What alkylmercury lyase asks of a small binder

How does a small helical protein hold a surface that is greasy in one place and acidic right beside it? Oily side chains suit the first and positive charges suit the second, yet each can spoil the other's ground. That is the problem posed here by alkylmercury lyase from Staphylococcus, an enzyme that breaks carbon–mercury bonds; the chain shown may be only one domain of it. Every structure and every effect on binding below was computed by a structure prediction model that scores the interface, and none was measured.

The target's sequence: MNFQSNLTVEERELRSRLMDKLITQTNQPVPFESEYQCLLDKNVIVLENNQVISVYPISAIPTNKKVYVKGRQQPIFAMCAIDAIGIHYTLDCPISIESEDELTGVPLHLEVNHHQVINRTNHDIYVLYKEVCTLEKCHENCCPYIHFFVSQDNIVQYLKNNKECQTYQILNLDEANQIAYQLFH

The starting binder, 68 residues long: QRLDDEDYAALVERFPFYRFVFRRAARNDELFIAYARYFKARGEGEELYRYFGRYPRFRRLLERVLRE

On the target, Ile53, Ile61, Pro62 and Pro144 offer oily contact, while Glu48, Glu100 and Glu102 carry negative charge. In the starting model, the binder's Phe17, Leu31, Ala34 and Tyr38 address the first group, and its Arg24 and Arg42 pair with the acids. Each step below makes one or more replacements in the best design so far.

1. Take the binder's Arg64, on helix 5, which has no steady contact with the target. Is there any predicted binding penalty from R64E, which turns a positive charge negative? Yes, a penalty. Glu64 touches nothing on the target either, so direct contact can't explain it; an inference is that a negative charge sits less well near a surface with so many acids. The starting design stays the best so far.

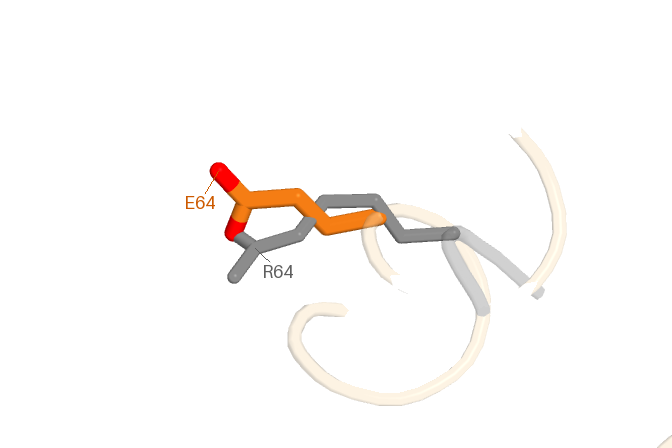
R64E, with the old side chain in gray and the new one in orange; target residues would be blue, but none is close enough to be drawn. In every panel, a dashed line is a polar contact in that particular model; the text counts only contacts that most of the models share.

2. Phe20, on helix 2, rests against the target's Met79 and Pro144. Does F20N, a swap of an aromatic ring for a small polar group, favour binding or disfavour it? It disfavours it, the model predicts. Asn20 hydrogen-bonds to the backbone of Pro144 and to His147, but the contact with Met79 is gone, and the lost oily surface probably costs more than the polar contacts return. Phe20 stays.

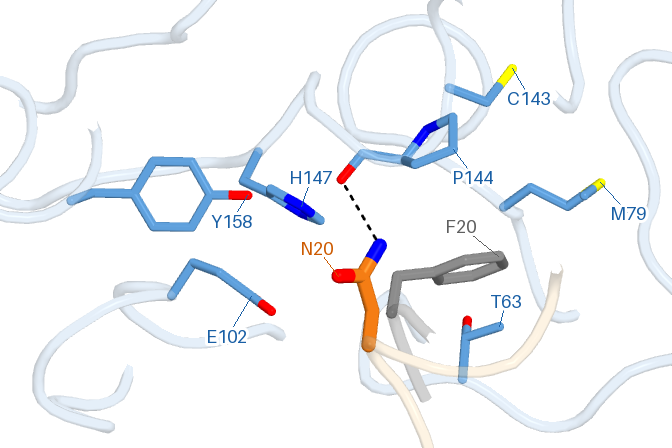
F20N, with the target's Thr63, Met79, Glu102, Cys143, Pro144, His147 and Tyr158.

3. Arg42, on helix 3, forms a salt bridge with the target's Glu48 and lies against Pro29; Glu44, on helix 4, hydrogen-bonds to Asn49. Should we expect R42L/E44V to leave predicted binding intact, or change it? Change it, for the worse. The model no longer places either new side chain with confidence. Two oily groups can't replace a salt bridge, which is a likely part of the reason, though the pair can't be split. Both original residues remain.

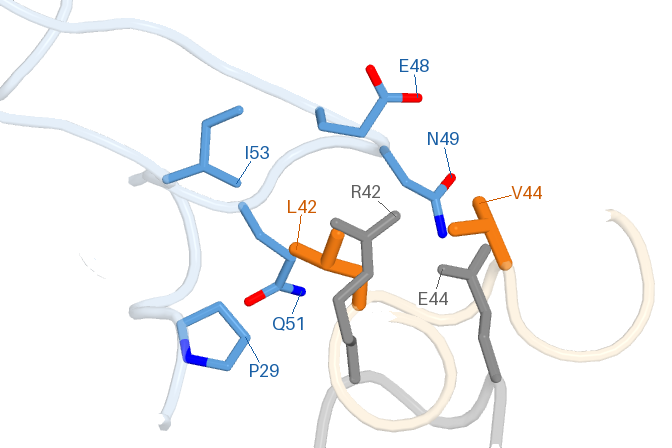
R42L/E44V, with the target's Pro29, Glu48, Asn49, Gln51 and Ile53.

4. Arg24, on helix 2, forms salt bridges with the target's Glu100 and Glu102, while Leu66, on helix 5, has no steady contact. Does R24S/L66M make the binder bind better? Yes, predicted binding goes up. Ser24 now rests on Asn64, and the binder's Arg27 forms a salt bridge with Glu100. Perhaps the smaller serine leaves the acid to Arg27, but nothing here separates the two replacements. Both are carried forward.

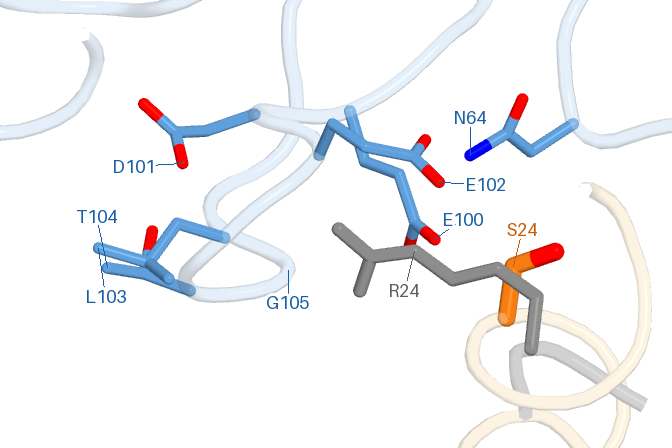
R24S, with the target's Asn64, Glu100, Asp101, Glu102, Leu103, Thr104 and Gly105.

5. Phe17, in the loop before helix 2, now touches Ile53, Ile61, Met79 and His139 of the target. Any predicted binding penalty from F17R? Yes, and a large one. Arg17 gains a salt bridge with Glu48 and a hydrogen bond to His139, but it loses the contacts with Ile53, Ile61 and Met79. In this setting, the new charge pairing probably doesn't pay for the lost oily contact. Phe17 is kept.

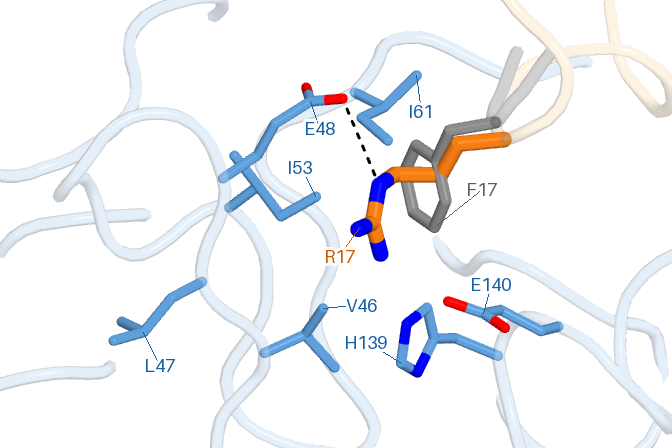
F17R, with the target's Val46, Leu47, Glu48, Ile53, Ile61, His139 and Glu140.

6. Arg19, on helix 2, only grazes Glu140, Pro144 and Tyr145, whereas Arg42 still holds its salt bridge with Glu48. Does R19V/R42A favour binding or disfavour it? It disfavours it strongly, by prediction. Val19 settles on Pro144 and Ala42 on Pro29, but the salt bridge is gone, and so is the hydrogen bond from the binder's Tyr18 to Glu48. Leaving Glu48 without these partners is a plausible cause, with the share of each replacement unknown. Neither goes forward.

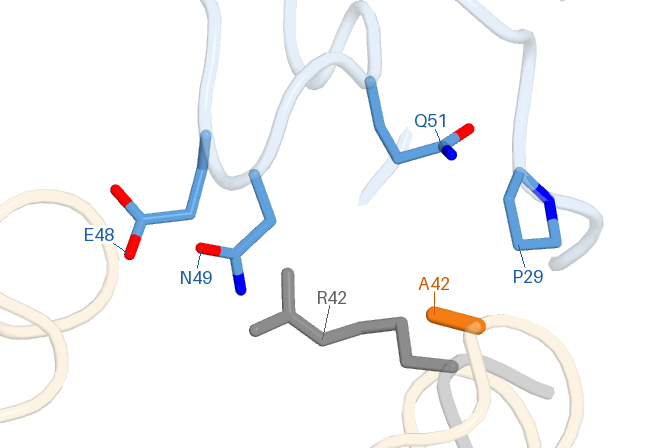
R42A, with the target's Pro29, Glu48, Asn49 and Gln51.

7. Arg27, on helix 2, pairs with Glu100, hydrogen-bonds to the backbone of Glu102 and lies against Gly105. Should we expect R27A to leave predicted binding intact, or change it? Change it, much for the worse. Ala27 has no steady contact with the target, and its short side chain carries no charge to offer Glu100. As the only replacement in this step, it makes a clean case that Arg27 matters to the model. The arginine stays.

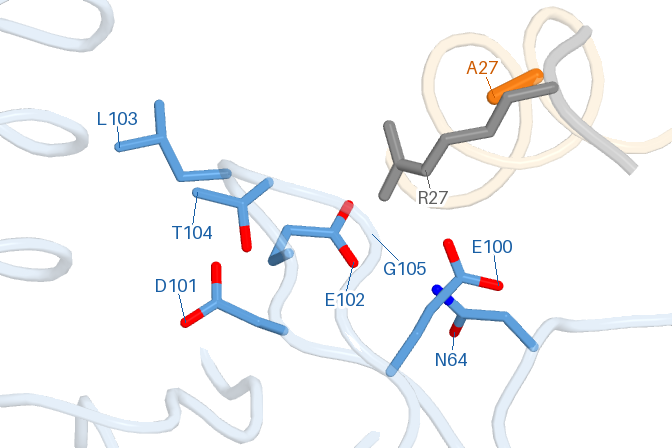
R27A, with the target's Asn64, Glu100, Asp101, Glu102, Leu103, Thr104 and Gly105.

8. Val21, also on helix 2, sits against Thr63. Does V21I, which adds a single carbon, make the binder bind better? No, it is predicted to bind far worse. Ile21 touches the same Thr63, so the listed contacts don't account for the drop. One guess is that there is little room for the extra bulk. Val21 is retained.

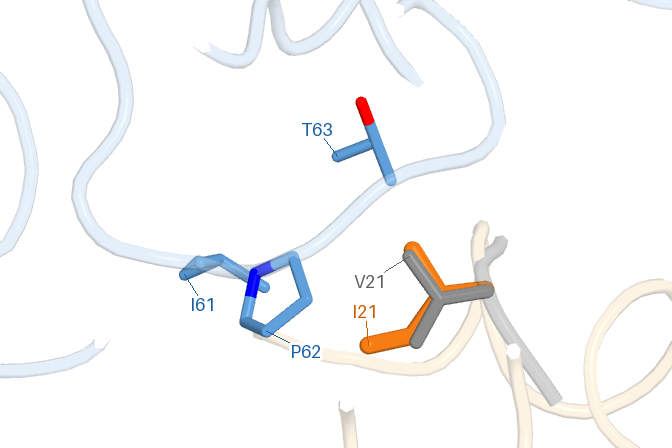
V21I, with the target's Ile61, Pro62 and Thr63.

9. Tyr35, on helix 3, makes only slight contact with Pro62. Any predicted binding penalty from Y35L? None; it's a bonus. Leu35 makes light contact with both Ile61 and Pro62. A purely oily side chain may suit these neighbours better than one carrying a hydroxyl, though such faint contacts are thin evidence. Leu35 joins the best design so far.

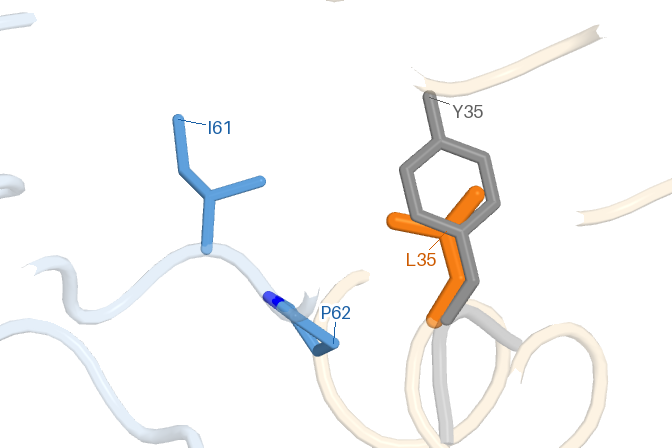
Y35L, with the target's Ile61 and Pro62.

10. Phe20 returns to question, now touching Ile61, Thr63, Met79 and Pro144. Does F20N favour binding or disfavour it in this newer background? Neither, it seems: the prediction is about the same. Asn20 hydrogen-bonds to the backbone of Pro144 and touches His147, while the binder's Ser24 gains a hydrogen bond to Asn64. The polar gains may now roughly balance the lost oily contact, which they didn't in the starting design. Phe20 remains for now.

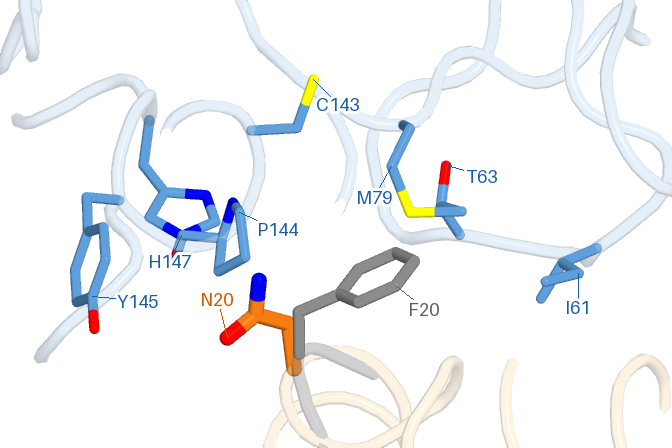
F20N in the newer background, with the target's Ile61, Thr63, Met79, Cys143, Pro144, Tyr145 and His147.

11. Leu31, on helix 3, lies against Pro62, Thr63 and Asn64. Should we expect L31M to leave predicted binding intact, or change it? Change it, for the worse. Met31 touches the same three residues, so its own contacts don't explain the loss. Elsewhere, the binder's Arg19 loses a hydrogen bond to the backbone of Glu140, which may contribute. Leu31 holds its place.

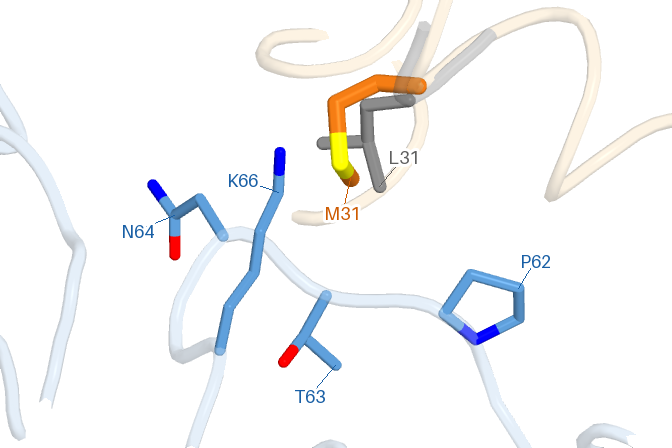
L31M, with the target's Pro62, Thr63, Asn64 and Lys66.

12. Ala34, one turn further along helix 3, touches Pro62. Does A34L, with its larger oily side chain, make the binder bind better? No, predicted binding stays about the same. Leu34 meets the same proline, and the added bulk seems neither to help nor to clash. The alanine stays.

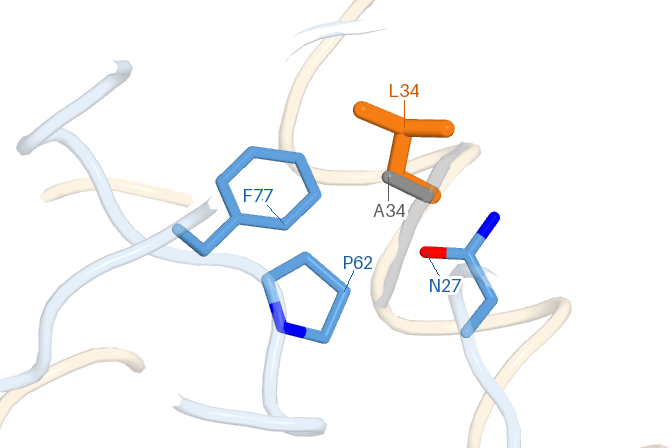
A34L, with the target's Asn27, Pro62 and Phe77.

13. Phe58, on helix 5, has no steady contact with the target. Any predicted binding penalty from F58A? None, and no bonus either. Ala58 is equally remote, and the few contacts that shift elsewhere leave the balance unchanged. A residue away from the interface can often be trimmed like this without much effect. Phe58 is kept.

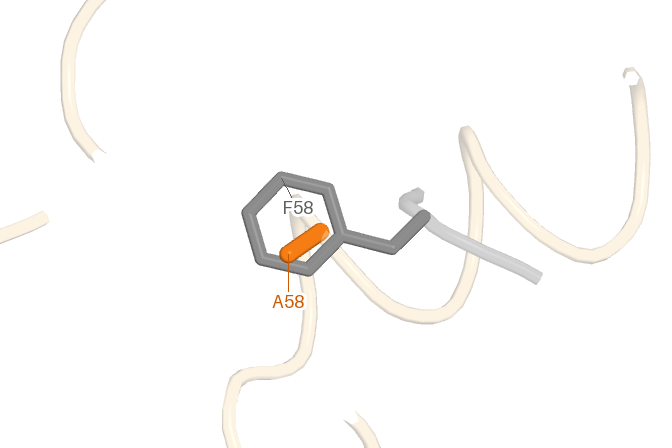
F58A, with no target residue close enough to be drawn.

14. Now two earlier replacements are made together: Ala34 touches Pro62, and Arg64 touches nothing steadily. Does A34L/R64E favour binding or disfavour it? Neither, by prediction. Leu34 still meets Pro62 and Glu64 still has no contact. R64E carried a penalty in the starting design, yet none shows here; the contacts don't say why. The best design so far is unchanged.

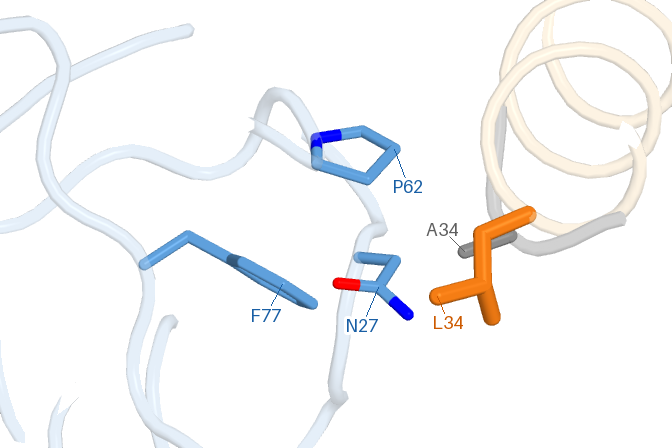
A34L, from the pair A34L/R64E, with the target's Asn27, Pro62 and Phe77.

15. Phe17 touches Glu48, His139 and Glu140; Phe20 touches Ile61, Thr63, Met79 and Pro144; Ala36, on helix 3, has no steady contact. Should we expect F17R/F20N/A36V to leave predicted binding intact, or change it? Change it, for the better. Arg17 forms a salt bridge with Glu48 and also touches Ile53, Asn20 hydrogen-bonds to the backbone of Pro144, and Val36 stays clear of the target. Arg17 may do better here because it keeps contact with Ile53, which it lacked when tried alone, but the three can't be told apart. All three are carried forward.

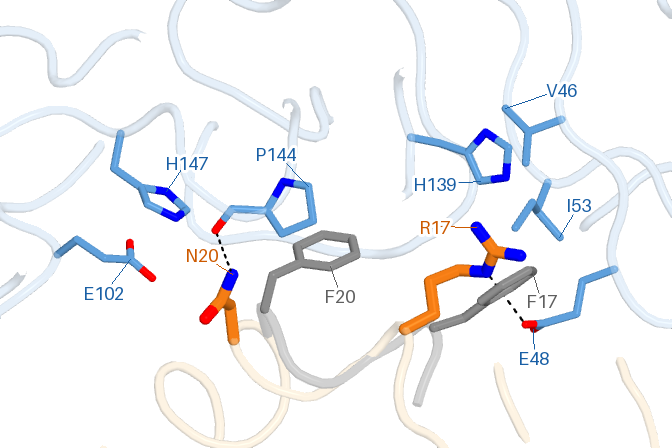
F17R/F20N, with the target's Val46, Glu48, Ile53, Glu102, His139, Pro144 and His147.

16. Asn20 hydrogen-bonds to the backbone of Pro144, and Ser24 hydrogen-bonds to Asn64. Does N20R/S24Y, which puts two large side chains in place of small ones, make the binder bind better? No, it is predicted to bind far worse. The binder moves to a different part of the target, where Arg20 pairs with Asp20 and Tyr24 touches Gln4. Two bulky groups may simply not fit the original site, though which one matters more is unknown. Asn20 and Ser24 stay.

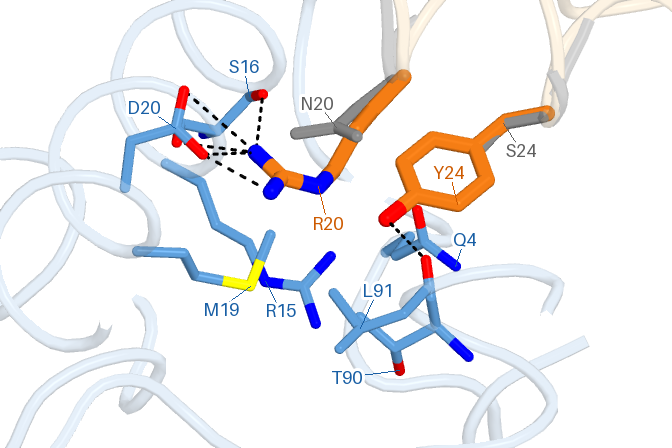
N20R/S24Y, with the old binder laid onto the new pose and the target's Gln4, Arg15, Ser16, Met19, Asp20, Thr90 and Leu91.

The best design overall is therefore the one from step 15, which carries F17R, F20N, R24S, Y35L, A36V and L66M. It is predicted to bind far better than the starting design, and the model is confident of its interface.

The final sequence: QRLDDEDYAALVERFPRYRNVFRSAARNDELFIALVRYFKARGEGEELYRYFGRYPRFRRLLERVMRE

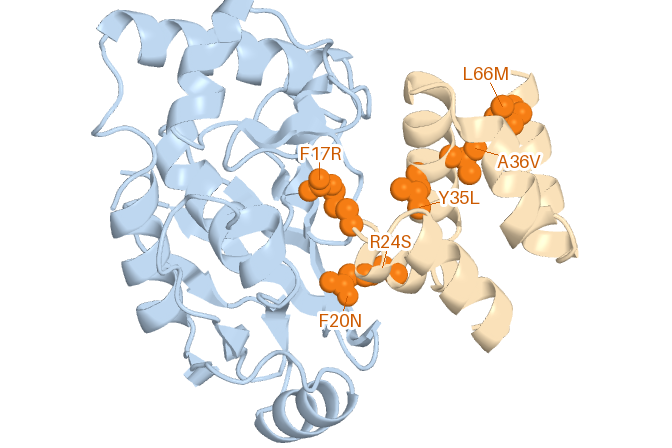
The whole final complex, with the target in pale blue, the binder in pale orange and the side chains that differ from the start as orange spheres.

So what does this target want from a binder? The predictions favor positive charge where the acids are. Arg27, facing Glu100, has the clearest support, since its loss alone costs a great deal. Arg42, facing Glu48, looks just as useful, though both tests of it included a second replacement. Over Ile61, Pro62 and Thr63, they favor compact oily side chains of a particular shape: valine at 21, leucine at 31 and leucine at 35, with either alanine or leucine accepted at 34. Tyr38, lying across Pro29, Ile61 and Pro62, was never varied. Near Asn64 and Pro144, small polar residues serve at 24 and 20, but the gain at 24 came with L66M, and asparagine at 20 helped only in company. Arginine at 17 likewise depends on its setting: poor alone, part of an improvement later. What is best avoided is removing Arg27, enlarging Val21, exchanging Leu31 for methionine, or placing large side chains at 20 and 24 together.